# Point mutations in a minibinder against an Aquisphaera glyoxalase-like domain protein

## The starting design

The starting design was a helical, 64-residue minibinder modelled against a glyoxalase-like domain protein from Aquisphaera. All structures and binding outcomes described here were computed, and none was measured.

Target sequence: MIHPETTPAPTTDIPGPDLFMTVIRVADWQASLRWYADVLGLLPIRTDPTRGFALLAAGTGRLALQSRRAGEPNARACDLPRLVFLVPDADAEYRRLAARGVSVTPPAENTRESYLEIRLHDPDGIPLSLFSWTSPDADPTARPGD

Starting binder: SSEEAAKRLKEILKEPLGEYLKRQIGEEQLEELYEFLKDEEGRKLTKEYFKRRPPEFYEEYLNQ

In silico complex, binder last:
Amino acid sequence: MIHPETTPAPTTDIPGPDLFMTVIRVADWQASLRWYADVLGLLPIRTDPTRGFALLAAGTGRLALQSRRAGEPNARACDLPRLVFLVPDADAEYRRLAARGVSVTPPAENTRESYLEIRLHDPDGIPLSLFSWTSPDADPTARPGD
Amino acid sequence: SSEEAAKRLKEILKEPLGEYLKRQIGEEQLEELYEFLKDEEGRKLTKEYFKRRPPEFYEEYLNQ
């Protein structure tokens, strides 16, 4: 007989999983750390040189860089995830990056979804998007409680 | 002394830089940064980051 005082209610109040970080495999974790810090402004918050690992803060998220081992094959391009970053002004990011000689696509507007997007690749060919909302009403996080 | 230096740096980061960073990253990531700054490598990488991307108030820190 099971003691009844501890029978749990249905567990709908348990939080679902929280995406803690994204790990990408890179050829050289130190080079990628510098690239993400310089190009995207991501802040390093941990390194483990013995594992070839760096962790970068990305807003409320985390991007982890893990060096590939010797002999580890590169992923195929069609198997790479696209990393999508929200920025305050994608056109300003375009001008900044283009002025630094970064290969980046010109701003493309999606008027139906109300965003502006630019695209580039990291040193390992991982596709990146930087986007901004073109309307305050499109931003689902705008002004809590409004 | 090493512990005192880390505490001093954490206090500096809580004043103007901490407020700046709270707008840029999550509070949990900021606490991870504080732990990172206990290591010499963490302090070096953070200093280099802000030398390249100085907020206005950070110039005084870089000149020390």

The binder's second helix lay against the target strand running from Leu43 to Thr47, touching it through Gln29, Glu32, Leu33 and Phe36. Binder Glu28 and Glu32 formed salt bridges to target arginines, while Ile25 and Gly26 met target Ala57 and Gly59, respectively. From the third helix, Tyr49, Arg52 and Arg53 reached the region around target Asp38 and Gly41.

Each candidate carried one mutation and was compared with the baseline, the best design up to that point.

## Arg53Gln

Predicted binding fell sharply with Arg53Gln. Binder Arg53 had rested against target Gly41, close to the like charge of target Arg96. Glutamine removed that potential repulsion, yet the candidate could not be placed reliably on the target. The arginine's reach or charge may have been worth more than the repulsion cost.

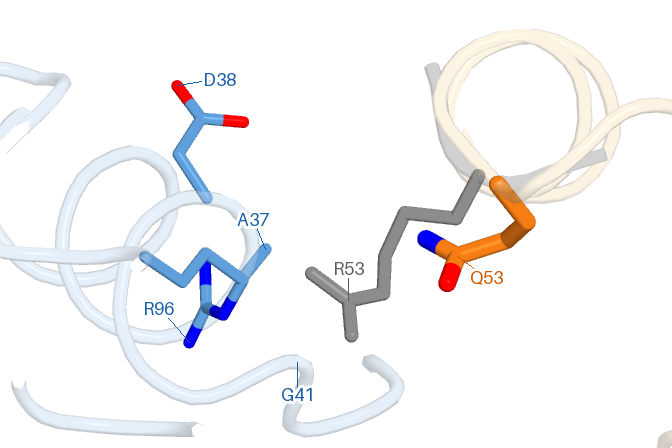
Arg53Gln is overlaid on the baseline pose near target Asp38, Gly41 and Arg96, with the old side chain gray, the new one orange and target residues blue. Each close-up shows one of several predicted models, with close polar atoms joined by dashes; the text goes by what most predictions agree on, which may be fewer bonds.

## Arg53Ala

With Arg53Ala, the binder was expected to bind much worse. Alanine left only a methyl group where arginine had reached target Gly41, and no dependable pose emerged. Neither a polar nor a small neutral residue substituted, suggesting a need for arginine's length, its charge or both.

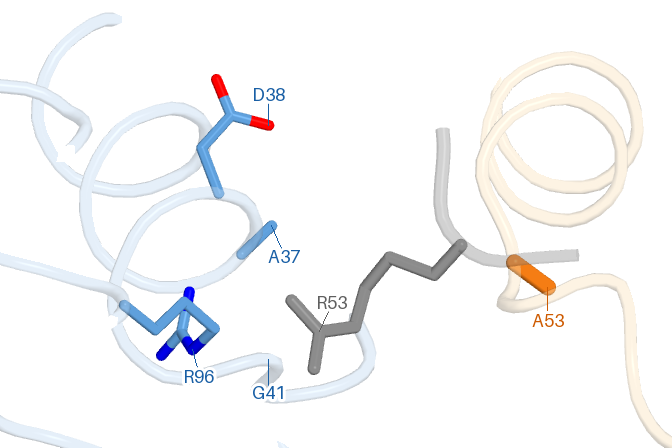
Arg53Ala is overlaid on the baseline pose beside target Ala37, Asp38, Gly41 and Arg96.

## Leu33Met

The Leu33Met candidate was predicted to bind far more weakly than the baseline. Binder Leu33 had sat against target Leu43 and Ile45, and with methionine the binding mode became uncertain. Both side chains are hydrophobic, so leucine's compact, branched shape probably mattered.

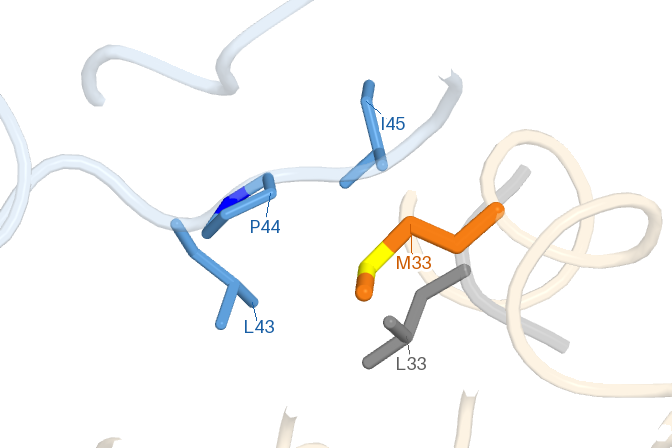
Leu33Met is overlaid on the baseline pose next to target Leu43, Pro44 and Ile45.

## Phe36Met

For Phe36Met, computed binding dropped steeply. The binder's phenyl ring had covered target Pro44, Ile45, Arg46 and Thr47, whereas methionine gave no convincing complex. A flexible chain was presumably a poor substitute for a broad, rigid face on this strand.

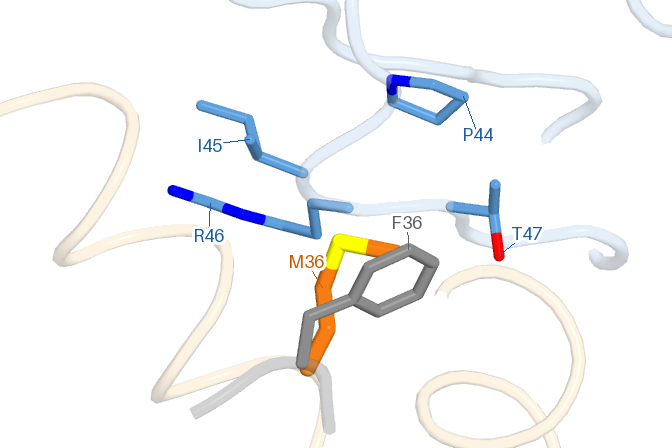
Phe36Met is overlaid on the baseline pose along target Pro44 to Thr47.

## Gln29Glu

Once Gln29Glu was made, the binder was predicted to bind much less well. Binder Gln29 had fitted among target Ile45, Ala57, Thr60 and Arg62 and hydrogen-bonded to the Thr60 backbone. The glutamate variant had no well-defined pose. Glutamate lacks the amide's hydrogen-bond donor, and its charge may have been costly to bury, even near an arginine.

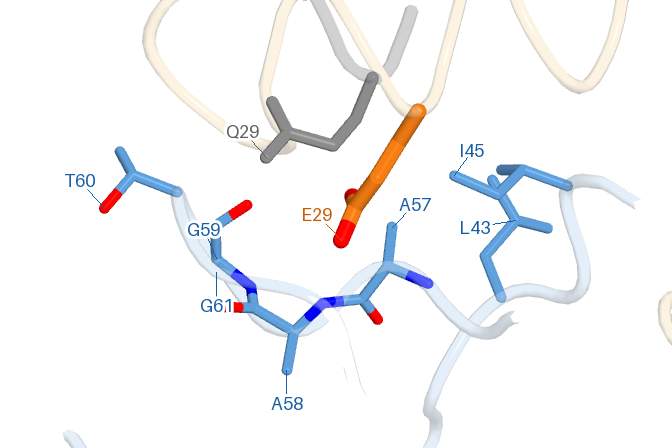
Gln29Glu is overlaid on the baseline pose near target Ile45 and Ala57 to Gly61.

## Ile25Ser

The Ile25Ser candidate showed far weaker modelled binding than the baseline. Binder Ile25 had made a nonpolar contact with target Ala57, and with serine the binder's placement was unresolved. The small, polar residue may have weakened that contact or the binder's own packing.

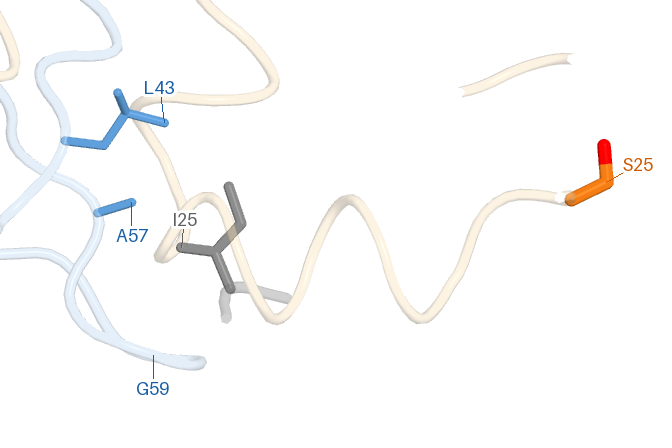
Ile25Ser is overlaid on the baseline pose near target Leu43, Ala57 and Gly59.

## Phe36Tyr

Predicted binding went down markedly with Phe36Tyr. Tyrosine retained the ring that had covered target Pro44 to Thr47, but no trustworthy pose resulted. Aromatic character alone was evidently insufficient, perhaps because the added hydroxyl lacked room or a partner.

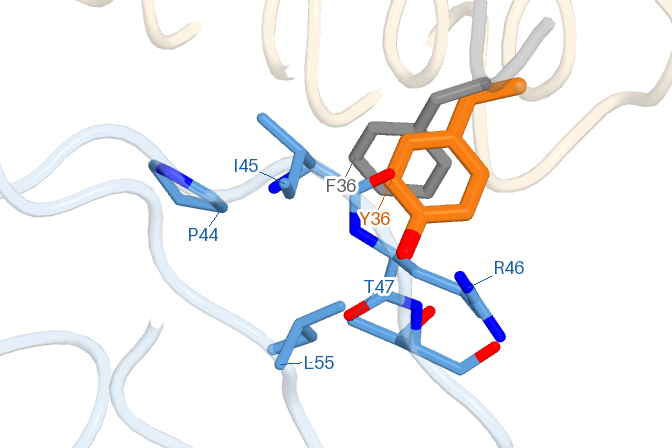
Phe36Tyr is overlaid on the baseline pose beside target Pro44 to Thr47 and Leu55.

## Glu32Pro

With Glu32Pro, the binder was expected to bind far worse. Binder Glu32 had touched target Ile45 and formed salt bridges with Arg46 and Arg62, whereas the variant could not be positioned with confidence. Proline removed the charge and may also have distorted the second helix.

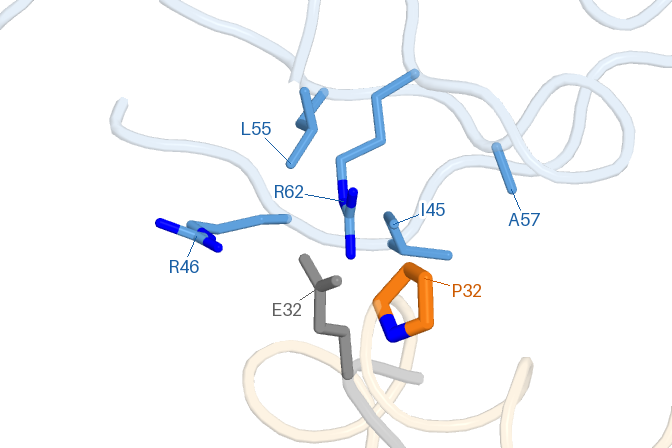
Glu32Pro is overlaid on the baseline pose near target Ile45, Arg46 and Arg62.

## Glu32Phe

The Glu32Phe candidate was computed to bind much more weakly than the baseline, again without a settled pose. Phenylalanine suits a helix better than proline does and could in principle pack against target Ile45. The loss of the negative charge facing the target's arginines was therefore a likely shared cause.

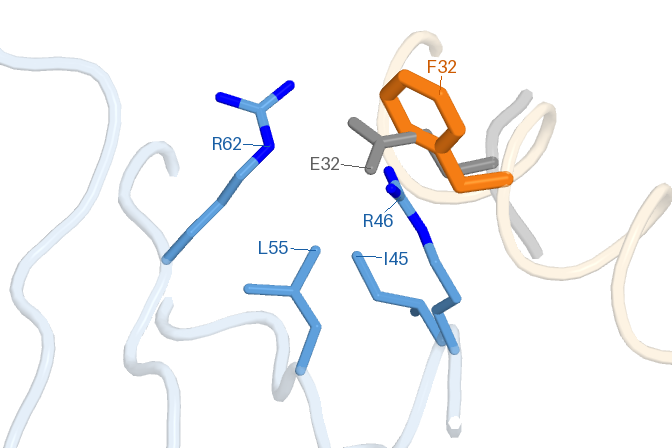
Glu32Phe is overlaid on the baseline pose near target Ile45, Arg46, Leu55 and Arg62.

## Pro54Gln

Predicted binding rose with Pro54Gln, and this candidate became the baseline. Neither residue at this binder loop position made lasting contact with the target, and binder Leu33 lost its contact with target Ile45. The contacts did not explain the gain, although removing proline may have relaxed the loop following Arg53.

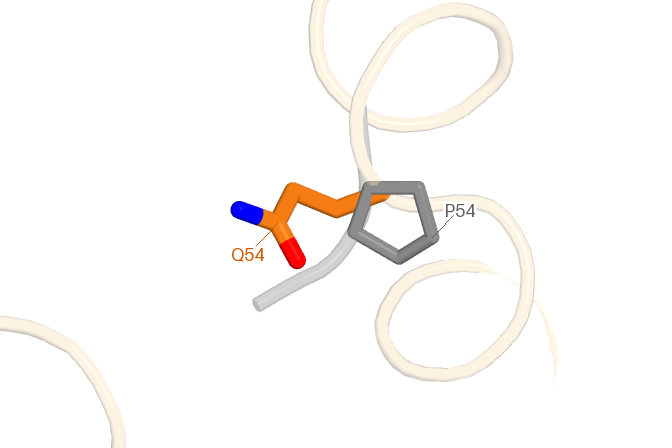
Pro54Gln is shown with no target residue close enough to be drawn.

## Phe36Thr

When Phe36Thr was added, the binder was predicted to bind worse. In place of the ring's broad coverage, threonine touched target Arg46 and hydrogen-bonded to the Ile45 backbone. Binder Ile25 and Leu45 gained contacts, while Gln29 acquired a bond to target Gly59 but stopped packing against Ile45 and Thr60. Binder Gly26 lost its own bond to Gly59. The new interactions apparently fell short of replacing the ring.

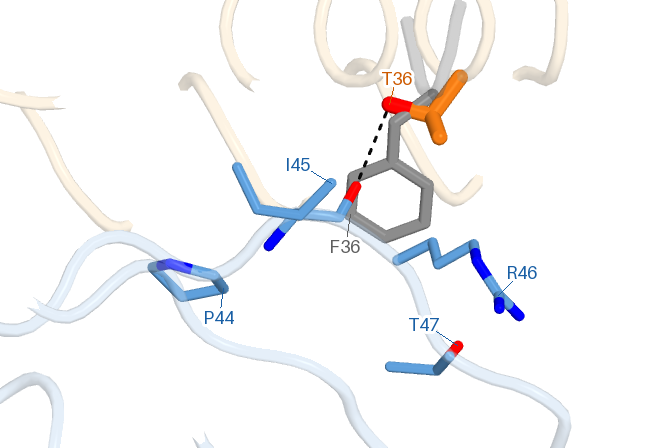
Phe36Thr is shown against target Pro44, Ile45, Arg46 and Thr47.

## Glu32Ala

The Glu32Ala candidate was modelled as binding far more weakly than the baseline. There, binder Glu32 had touched target Ile45 and paired with Arg62, and alanine left no credible pose. Because alanine is small and favors helices, this pointed to loss of the glutamate itself as the problem common to all three replacements.

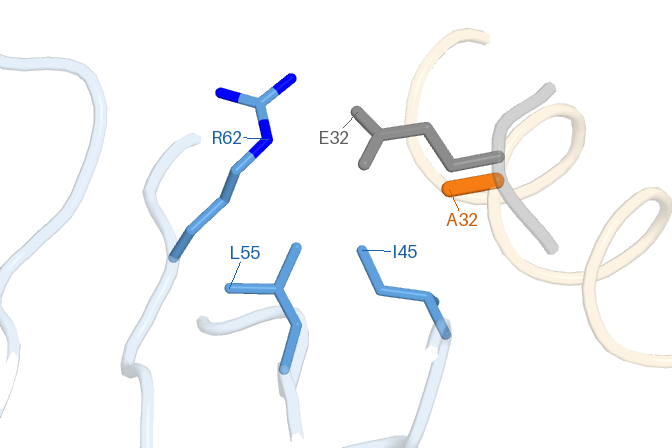
Glu32Ala is overlaid on the baseline pose near target Ile45, Leu55 and Arg62.

## Tyr49Trp

Predicted binding stayed about level with Tyr49Trp, and the baseline was kept. Binder Tyr49 had touched target Ala37 and Gly41 to Pro44, with a hydrogen bond to the Gly41 backbone. Tryptophan packed against only Gly41 and Leu43 but bonded to the backbones of both Gly41 and Leu42. Binder Leu33 and Leu45 gained contacts, while Arg53 lost a bond to the target Asp38 backbone and moved away from target Arg100. These changes appeared to cancel out.

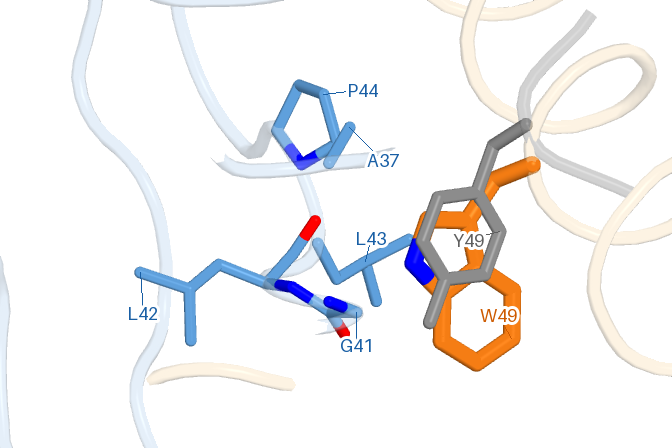
Tyr49Trp is shown beside target Ala37 and Gly41 to Pro44.

## Gln29Asn

With Gln29Asn, the binder was expected to bind better, and the mutation was carried forward. Glutamine had hydrogen-bonded only to the target Thr60 backbone. Asparagine bonded to the backbones of Gly59, Thr60 and Gly61, and also to Arg62, while still packing against Ile45 and Ala57. The shorter amide seemed to fit this loop more closely.

Elsewhere, binder Leu33 regained target Ile45, and Gly26 lost its bond to target Gly59. Binder Glu32 gave up its salt bridge with target Arg62 and came to rest against Arg46.

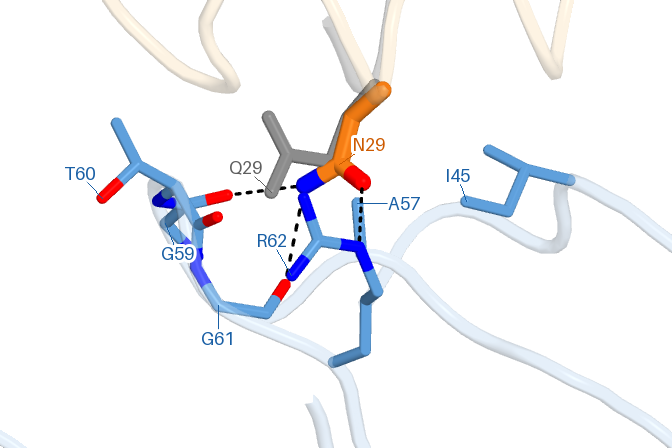
Gln29Asn is shown with target Ile45, Ala57 and Gly59 to Arg62.

## Pro16Lys

The Pro16Lys candidate was predicted to bind more strongly than the baseline and replaced it. Neither residue at this position in the binder's first helix touched the target consistently, so the contacts offered no explanation. Lysine may have steadied the helix by supplying the backbone hydrogen-bond donor that proline lacks.

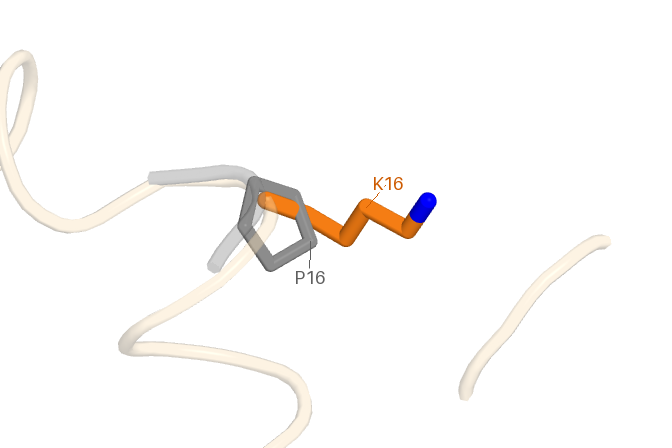
Pro16Lys is shown with no target residue within drawing range.

## Phe36Val

Computed binding declined sharply with Phe36Val. Of the stretch from target Pro44 to Thr47 that phenylalanine had covered, valine reached only Ile45, and binder Leu33 lost contact with that residue. Valine probably offered too little surface, and it could not form the hydrogen bond made by the similarly sized threonine.

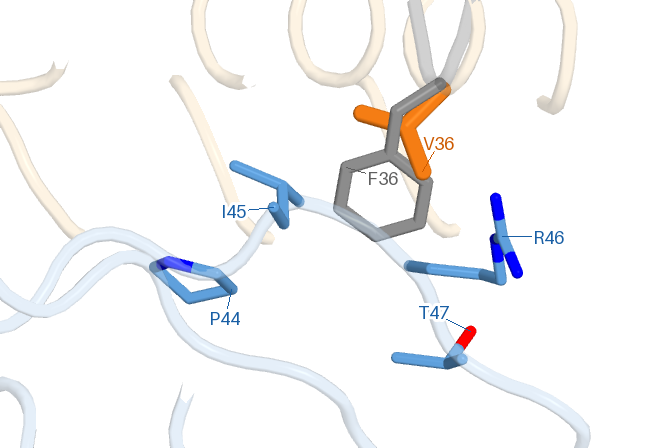
Phe36Val is shown against target Pro44 to Thr47.

## Leu33Tyr

With Leu33Tyr in place, the binder was predicted to bind worse. Tyrosine touched target Leu43 and Ile45, as leucine had. Binder Gln24 gained hydrogen bonds to target Gly41 and Gly59, and Ile25 reached Leu43. However, binder Glu28 lost its salt bridge with target Arg62, and Asn29 lost its bonds to Gly59 and Thr60. The larger ring seemed to shift the binder, consistent with a site that favored leucine's shape.

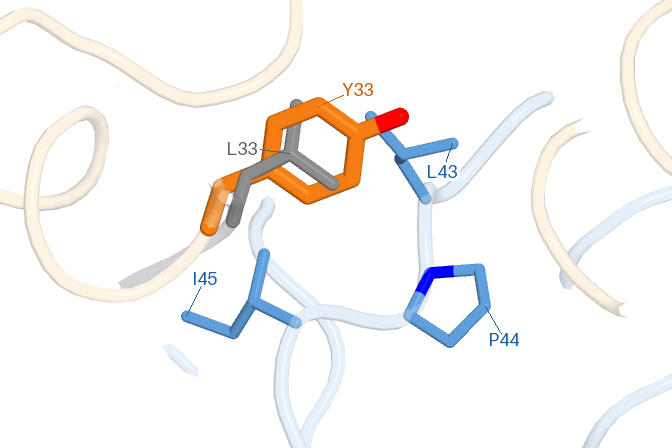
Leu33Tyr is shown beside target Leu43, Pro44 and Ile45.

## The final design

The best design combined Pro54Gln, Gln29Asn and Pro16Lys. It had a confidently modelled interface and was predicted to bind far better than the starting design.

Final binder: SSEEAAKRLKEILKEKLGEYLKRQIGEENLEELYEFLKDEEGRKLTKEYFKRRQPEFYEEYLNQ

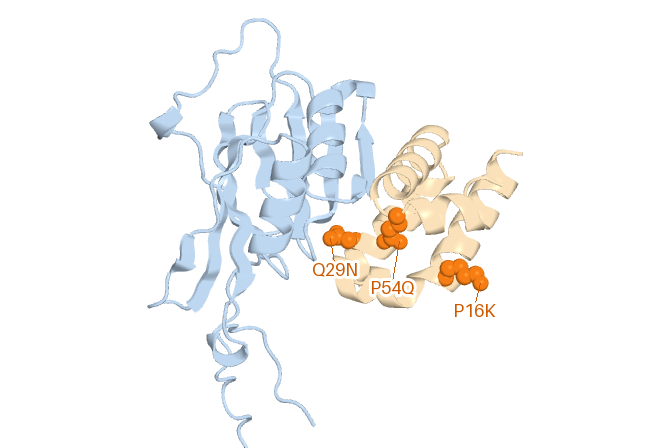
The final complex is shown with the target pale blue, the binder pale orange and the mutated side chains as orange spheres.

## What the target favors

The predictions favored closely fitting nonpolar side chains on the target's Leu43 to Thr47 strand and neighboring Ala57: phenylalanine at binder position 36, leucine at 33 and isoleucine at 25. At position 29 they favored a short, neutral amide bonding to the target's Gly59 to Gly61 backbone. Acidic residues flanked this patch in the final model, with binder Glu28 paired to target Arg62 and Glu32 to Arg46.

Near target Gly41, binder position 49 accepted either tyrosine or tryptophan, both aromatic hydrogen-bond donors. Position 53 favored arginine, which bonded to the target Asp38 backbone despite nearby positive charges. Binder Glu48 and Arg52 added salt bridges to target Arg34 and Asp38, respectively, but were not varied.

The predictions argued against removing the charge at binder positions 32 or 53, introducing an acid at 29 or a small polar residue at 25, and making even conservative substitutions at 33 or 36. Away from the target, they favored lysine at 16 and glutamine at 54 over the original prolines.